# Side-chain requirements for a minibinder against a Branchiibius ACT domain-containing protein

Covering a β-sheet surface that mixes small hydrophobic residues with charged and polar ones requires close packing without leaving buried polar groups unpaired. This site on an ACT domain-containing protein from Branchiibius posed that problem to a helical minibinder of 77 residues. All structures and changes in binding were computed, not measured.

Target sequence: MDTDTDTDEIGYVAFVRGVDRTGTLTSIATAISTRGISCDSFATNDFRSGTAAITAVFRTSERLQKALARTLERLPAVHEVTILPLSDERVHASAVLILPDNQPFHPPVDVTLRWSGDPTRGQPVLMEGQFAQVQATVESSTARGASLVAMAILPPHVLEDHDVPEDPAPMTDPH

Starting binder: GEREEVRRLIASAYRRLAREIRRSKISPSEKAYLLARLRQLFVNLARRGVNIEEVRAVLRQIRSWFRREIREAEKDQ

The two are predicted to dock like this:
């Protein structure tokens, strides 16, 4: 049996922190690709002199994600690895949607999302909650024509207390 | 042009709101959480390439949301 094709693959998010030096991001990406895991997203979470923090979202088997975790933990520049299923209640997200044609926003009734904005008055909707609930709402909304214009995915442990930069970094051209 | 103006609006809004978070009366860990969330949202907004009017509307929503977050977190302190 092909374990990666025939086993139940689920979504995971990895939160990886380490020393921000030449090769750190490449080493992390190589560890993922060497296992044949294709990332759905790969983004830096915060960015400070000397520190790299990466969020990677992917689908794989439990066996392969555990192997990936061990590989990442052994990388010289990496000092913290947390991998959680996307269904884990500790994984939170924020998202911003623009809905077309002043359509009302109708999140599922049984979700515990916090949200604001009245799209019938032309206001974007910002929502926050468990990742699974946010993602489901984003998917149903985009199927109806909404546009996802920003999203943040955060680990269960907030960024460490002394990660706050003294001055805001200038926003650089993201491209 | 419009892209340059969009970048300036986003950067200015980020700096102002980040300053409000730093000056708030919430714990350092809560500050770090809000700042990380803010940064990810603003980086993604800047990459998205939406028009200036949509950016203004989004920035108003983000500002309103984060100011409420600060107020609620200060009540729990």
């Amino acid at each position: 049996m092909d374990t990666d094709t025939d086993t139940d693959e689920i979504g995971y998010v990895a939160f990886v922190r380490g020393v921000d030096r030449t090769g750190t991001l490449t080493s992390i990406a190589t560890a993922i690709s060497t296992r044949g895991i294709s990332c759905d997203s790969f983004a830096t979470n915060d960015f400070r002199s000397g520190t790299a923090a990466i969020t990677a979202v992917f689908r794989t088997s439990e066996r392969l994600q555990k192997a990936l975790a061990r590989t990442l933990e052994r990388l010289p520049a990496v000092h913290e690895v947390t991998i959680l299923p996307l269904s884990d209640e500790r994984v939170h997200a924020s998202a911003v949607l623009i809905l077309p044609d002043n359509q009302p926003f109708h999140p599922p009734v049984d979700v515990t999302l916090r949200w604001s904005g009245d799209p019938t008055r032309g206001q974007p909707v910002l929502m926050e909650g468990q990742f699974a609930q946010v993602q489901a709402t984003v998917e149903s909304s985009t199927a109806r024509g909404a546009s996802l214009v920003a999203m943040a995915i955060l680990p269960p442990h907030v960024l460490e207390d002394h990660d706050v930069p003294e001055d805001p970094a200038p926003m650089t051209d993201p491209h | 042009g419009e892209r340059e103006e969009v970048r300036r609006l986003i950067a200015s809004a980020y700096r102002r709101l980040a300053r409000e978070i730093r000056r708030s009366k919430i714990s350092p860990s809560e500050k770090a959480y809000l700042l990380a969330r803010l940064r990810q949202l603003f980086v993604n907004l800047a990459r998205r390439g939406v028009n200036i009017e949509e950016v203004r509307a989004v920035l108003r929503q983000i500002r309103s949301w984060f100011r409420r977050e600060i107020r609620e977190a200060e009540k729990d302190q």

Initially, binder helices 2 and 3 lay across the sheet, and helix 1 met the target's C-terminal tail. Each candidate was compared with the parent sequence, meaning the best design at that point.

## 1. N44L/A57V

The predicted effect of N44L/A57V on affinity was strongly detrimental. Binder N44 in helix 2 had hydrogen-bonded to the backbone of target M151, which a leucine side chain cannot do, and A57 in helix 3 had rested on target P124. The candidate could not be placed reliably, leaving the cause unresolved.

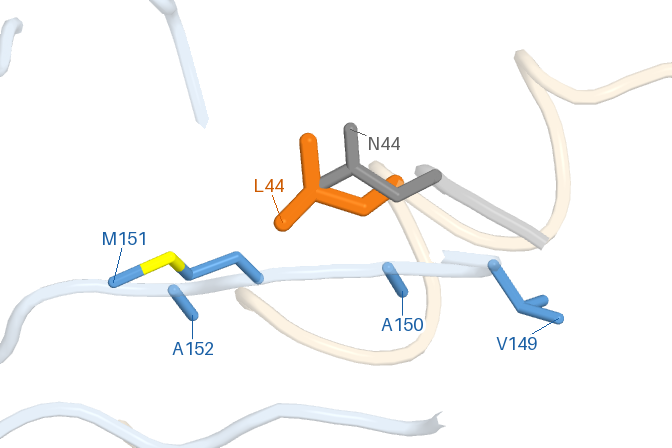
N44L beside target V149, A150, M151 and A152, with the old side chain gray, the new one orange and target residues blue. Only one of the repeated predictions is pictured each time, with dashes for its possible hydrogen bonds; the text counts only contacts that most of the models share.

## 2. A18I/K31R/A32V

Under A18I/K31R/A32V, modelled binding was severely impaired. Binder positions 18 (helix 1) and 31 (helix 2) lost their respective contacts with target P168 and V164, while V32 spread from target L159 to E160 and D161. Binder Q40 also lost its hydrogen bond to the target I153 backbone, suggesting a disturbance beyond the tail.

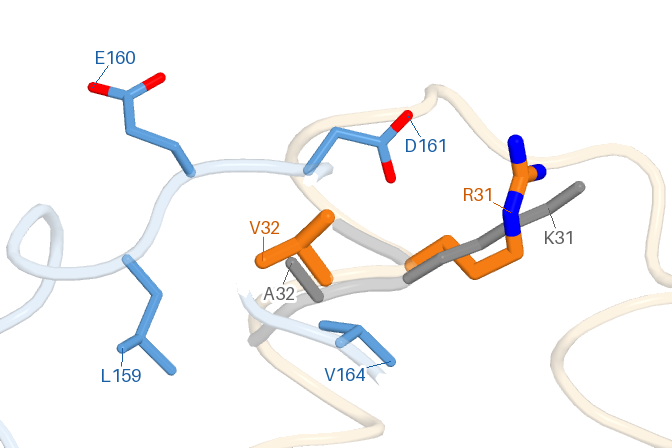
A32V and K31R with target L159, E160, D161 and V164.

## 3. A32D/E69L

With A32D/E69L, the complex was predicted to stay about as stable as before. Binder position 32 let go of target L159. In helix 3, E69L removed a salt bridge to target R114 but also a like-charge approach to target E128, effects that may have cancelled. The parent sequence was retained.

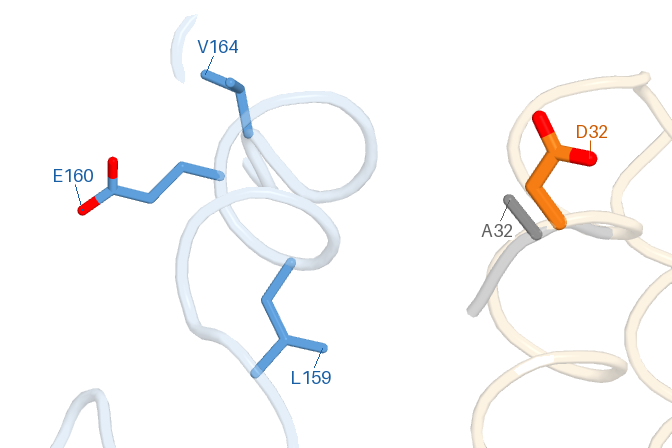
A32D with target L159, E160 and V164.

## 4. R22N/A36K/E69S

In the R22N/A36K/E69S variant, the computed interaction was greatly weakened. Binder R22 (helix 1) and A36 (helix 2) had lain against target V164 and L159, and E69 had paired with target R114. Lysine may have fitted poorly where alanine met a hydrophobic neighbour, but no dependable binding geometry emerged to confirm this.

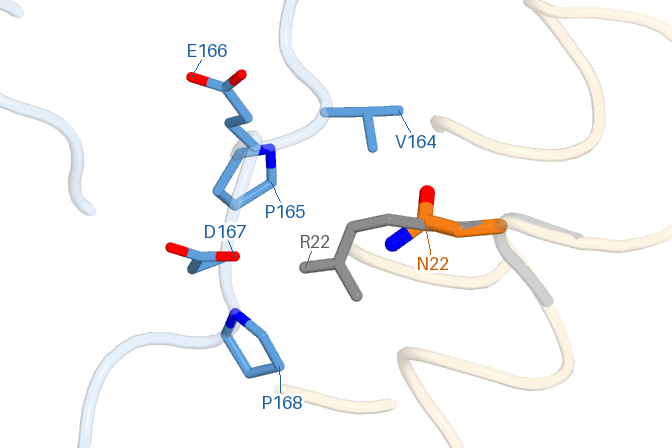
R22N overlaid on the parent pose, near target V164 through P168.

## 5. A18V/R22K/Q61Y

Incorporating A18V/R22K/Q61Y was predicted to reduce affinity sharply. Binder A18 and R22 had contacted the target's tail, and Q61 in helix 3 had hydrogen-bonded to the target P124 backbone. A rigid tyrosine might not reproduce that bond, although the candidate's placement was too uncertain to tell.

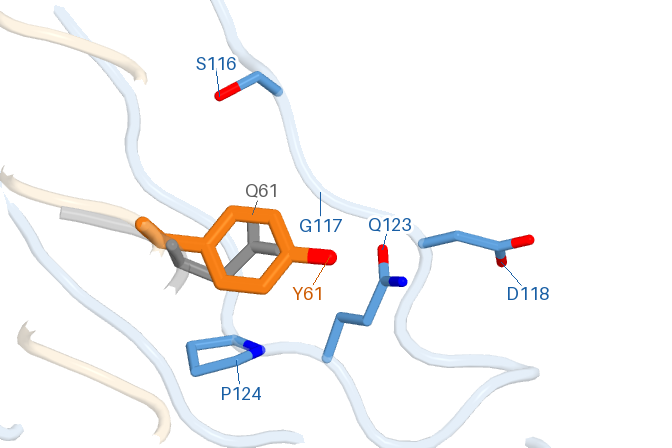
Q61Y with target S116, G117, D118, Q123 and P124.

## 6. Y14K/R48V

Here Y14K/R48V was examined, and predicted binding was greatly diminished. In helix 1, lysine failed to maintain the packing of binder Y14 against target P168 and M171. In helix 2, binder V48 still touched target V149 but lacked the arginine's hydrogen bond to the target L148 backbone. Either loss could have contributed.

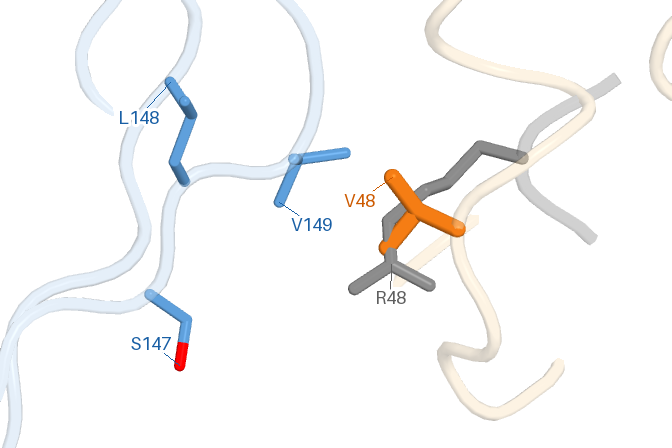
Binder R48V with target S147, L148 and V149.

## 7. R37L/R48S

The computed effect of R37L/R48S on affinity was beneficial. Binder R37 in helix 2 had formed a hydrogen bond to target S94 and a salt bridge to E128, but sat near the positive target R114. Leucine kept only the packing against target L154, perhaps relieving repulsion and the cost of burying a charge. Binder S48 stayed against target V149 without the bond to L148. Both swaps entered the parent sequence.

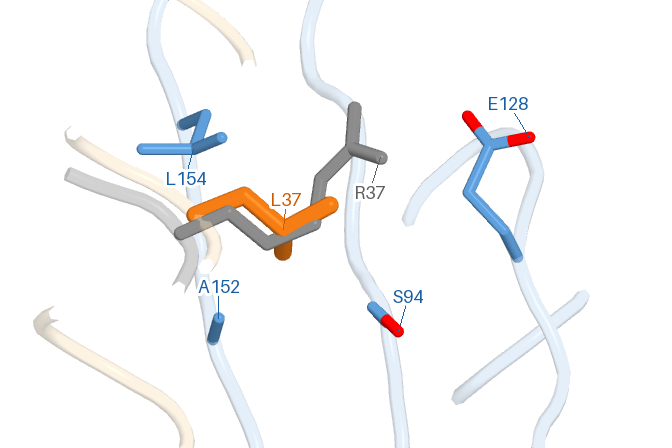
R37L with target S94, E128, A152 and L154.

## 8. Y14F/L41A

Under Y14F/L41A, predicted binding was severely impaired, with no trustworthy arrangement of the complex. Binder Y14 had no persistent contact in this parent sequence, whereas L41 in helix 2 covered target A150, M151 and A152. Shortening it plausibly left a gap over the sheet, though neither swap was tested alone.

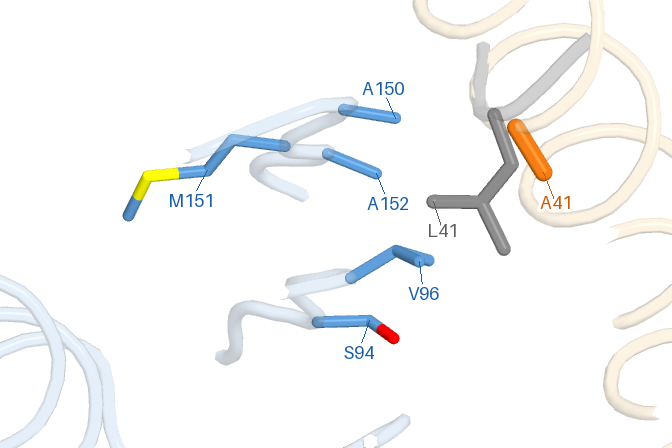
L41A overlaid on the parent pose, with target S94, V96 and A150 through A152.

## 9. R15Y/V43T/N44Q

Owing to R15Y/V43T/N44Q, the modelled complex strengthened. The binder shifted, and previously unengaged positions joined the interface. Y15 in helix 1 lay against target R48 and E166 and hydrogen-bonded to the E166 backbone. T43 in helix 2, similar to valine in shape but bearing a hydroxyl, touched target N45 and hydrogen-bonded to the backbone of D46 and F47.

Binder Q44 kept contact with target A150 but gave up the M151 bond, while the unchanged binder F42 reached target F47. Engagement of the target's N45–R48 loop probably explained the gain, and all three swaps were carried forward.

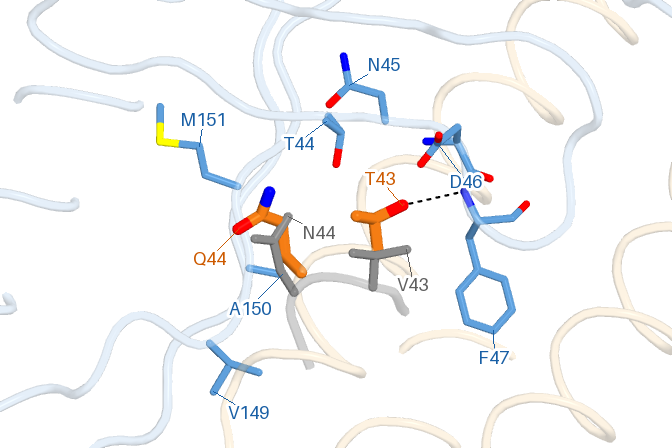
N44Q and V43T with target T44 through F47 and V149 through M151.

## 10. Q40R/L41N/F42W

In the Q40R/L41N/F42W variant, the predicted interaction was greatly weakened. This stretch of helix 2 had supplied a hydrogen bond from Q40 to the target I153 backbone, along with packing against target N45, A152 and F47. Added charge, polarity or bulk could each have interfered, but the new contacts could not be assigned reliably.

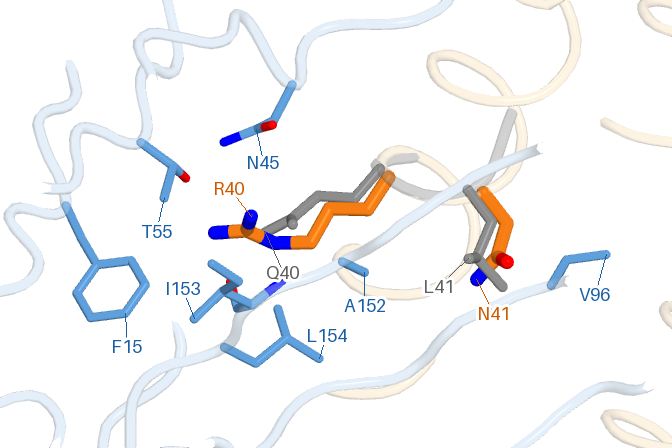
Q40R and L41N overlaid on the parent pose, near target N45, V96, A152 and I153.

## 11. L41V/R47Y

Incorporating L41V/R47Y lowered the expected affinity. Binder L41 had sat against target A152, whereas the shorter valine only grazed V96, A150 and A152. Further along helix 2, R47Y removed a hydrogen bond to target T44. New contacts, including those of binder Q44 with target M151, apparently did not compensate.

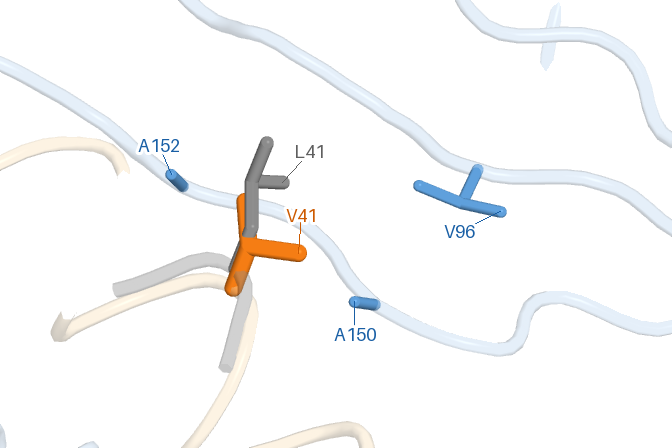
L41V with target V96, A150 and A152.

## 12. R47P/A57E

When R47P/A57E was examined, computed binding was diminished. Binder E57 still met target P124, but P47 lost the bond to target T44. Proline lacks a backbone NH and may have distorted helix 2. The binder moved, separating its F42 and T43 from their packing partners, target F47 and N45.

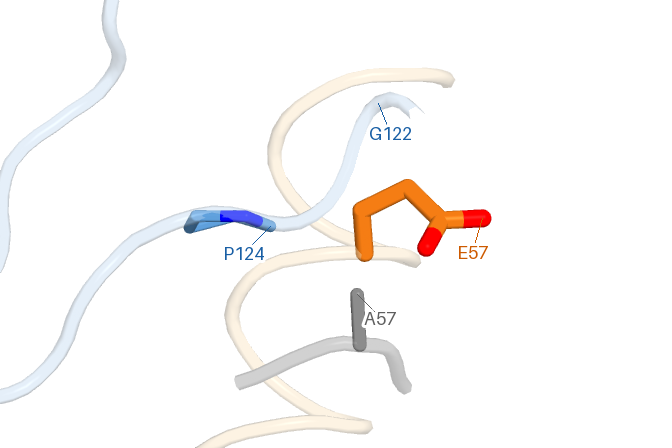
A57E with target G122 and P124.

## 13. Y14G/L35G

The expected effect of Y14G/L35G on affinity was detrimental. Binder Y14 lay against target F47 and R48 in this parent sequence, and glycine erased that packing. Position 35 in helix 2 had no stable contact before or after. Glycine may also have loosened the helices, as the binder shifted and its F42 and T43 lost loop contacts.

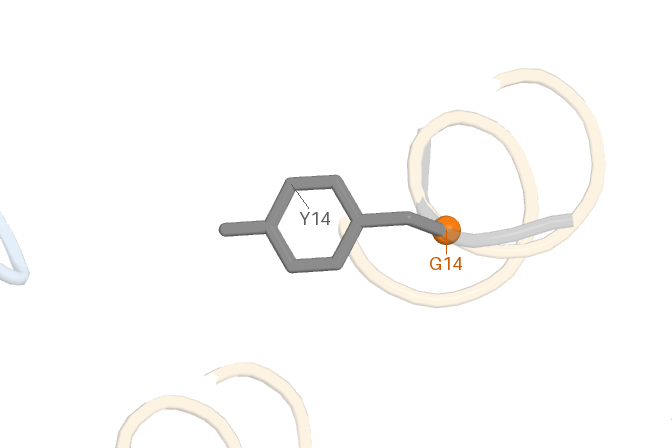
Y14G with the parent binder overlaid on the new pose and no target residue near enough to draw.

## 14. L41Y/T43Y/R68N

Under L41Y/T43Y/R68N, modelled binding was severely impaired. Binder Y41 hydrogen-bonded to target S94 and contacted V96, L126 and A152, but binder Y43 left the loop that threonine had held. N68 in helix 3 lost only a glancing contact with target S116. In the altered pose, binder Y14 and F42 also released target F47, suggesting that added sheet contacts could not replace the loop.

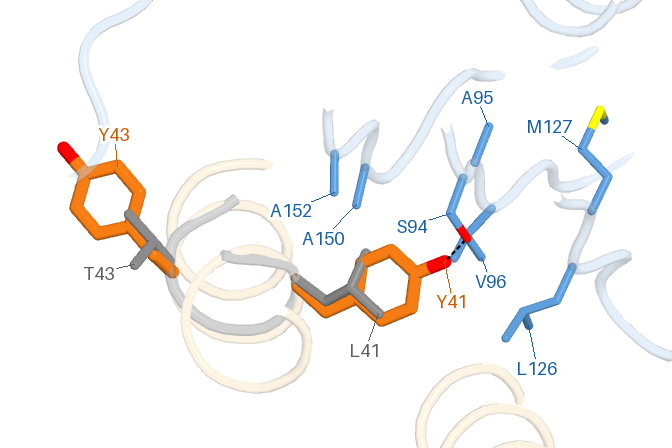
L41Y and T43Y with the parent binder overlaid on the new pose, near target S94, V96, L126 and A152.

## 15. Y14E/A57E

Owing to Y14E/A57E, the predicted complex weakened. Binder E14 did not maintain the tyrosine's contacts with target F47 and R48, despite a charge complementary to the arginine, while E57 remained on target P124. The binder again shifted and shed loop contacts at its F42 and T43, consistent with a supporting role for the ring at position 14.

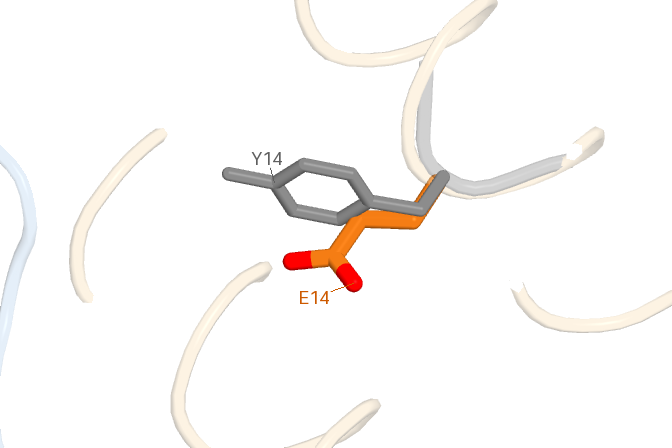
Y14E with the parent binder overlaid on the new pose and no target residue within drawing range.

## 16. I10L/Y15H/L45R

In the I10L/Y15H/L45R variant, the computed interaction was greatly weakened. In helix 1, I10 had contacted target F47, and Y15 had bridged target R48 and E166. L45R put a charge in helix 2 where leucine had brushed the nonpolar target V149 and A150. Without a credible model of the complex, the cause remained open.

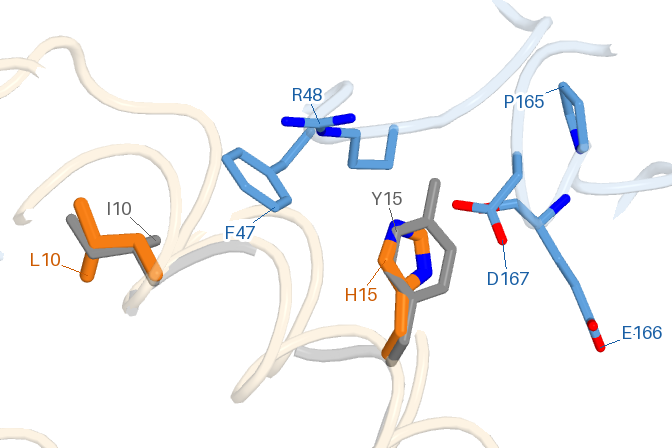
Y15H and I10L overlaid on the parent pose, with target F47, R48 and P165 through D167.

## 17. A32V/L35K/F42W

Incorporating A32V/L35K/F42W reduced predicted affinity. As the binder shifted, position 32 exchanged target V158 for L159 and V164, and K35 only skimmed target E166. Binder W42 lost the phenylalanine's contact with target F47, and T43 parted from target N45 and D46. The larger ring may have fitted the loop poorly, though its effect was not isolated.

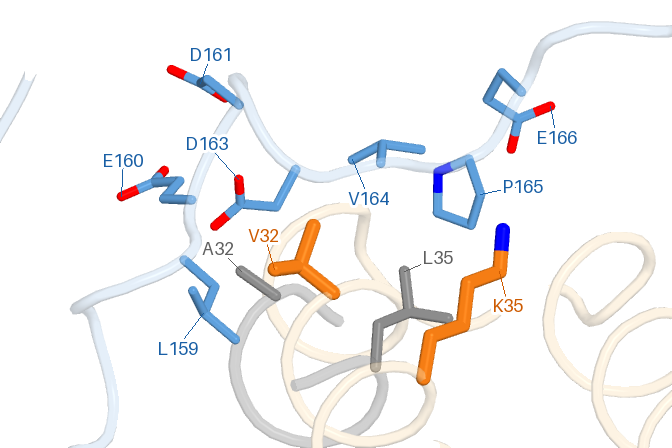
A32V and L35K near target L159, V164 and E166.

## Final design and site preferences

The best design was candidate 9, which carried R15Y/R37L/V43T/N44Q/R48S relative to the start. It was predicted to bind far better than the starting binder, with a confidently modelled interface.

Final binder: GEREEVRRLIASAYYRLAREIRRSKISPSEKAYLLALLRQLFTQLARSGVNIEEVRAVLRQIRSWFRREIREAEKDQ

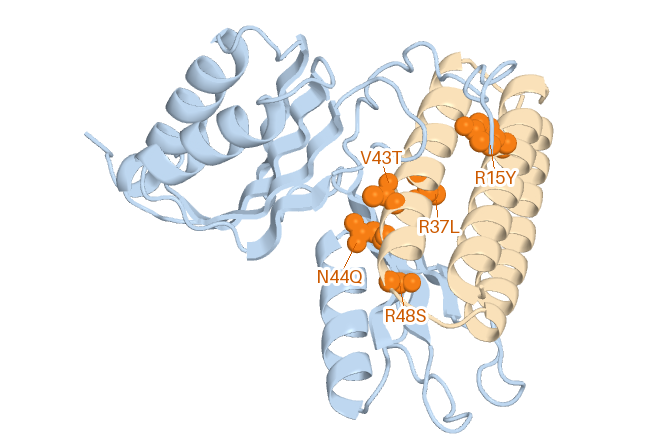
The final complex, with the target pale blue, the binder pale orange and side chains that differ from the start as orange spheres.

The predictions favored a binder that held both the sheet and the target's N45–R48 loop. At the loop, they favored hydrophobic or aromatic binder residues (I10, Y14, F42, A46) around target F47, tyrosine at 15, a small hydroxyl-bearing residue at 43 for backbone hydrogen bonding, and a donor at 47 for target T44.

Over the sheet, they favored leucines at binder positions 37 and 41 against target L154 and A152, with glutamines at 40 and 44 meeting the target I153 backbone and A150. Binder Y33 hydrogen-bonded to target E128, V58 covered target V96 and P124, and W65 spanned target R114–S116 and L126, although these three were never varied. The salt bridge from binder E69 appeared dispensable in the starting design.

The predictions disfavored candidates that shrank, enlarged or added polarity to binder L41, enlarged F42 or T43, removed the ring at 14, or placed glycine or proline in the helices. Because swaps always came in groups, each single-position preference remained an inference.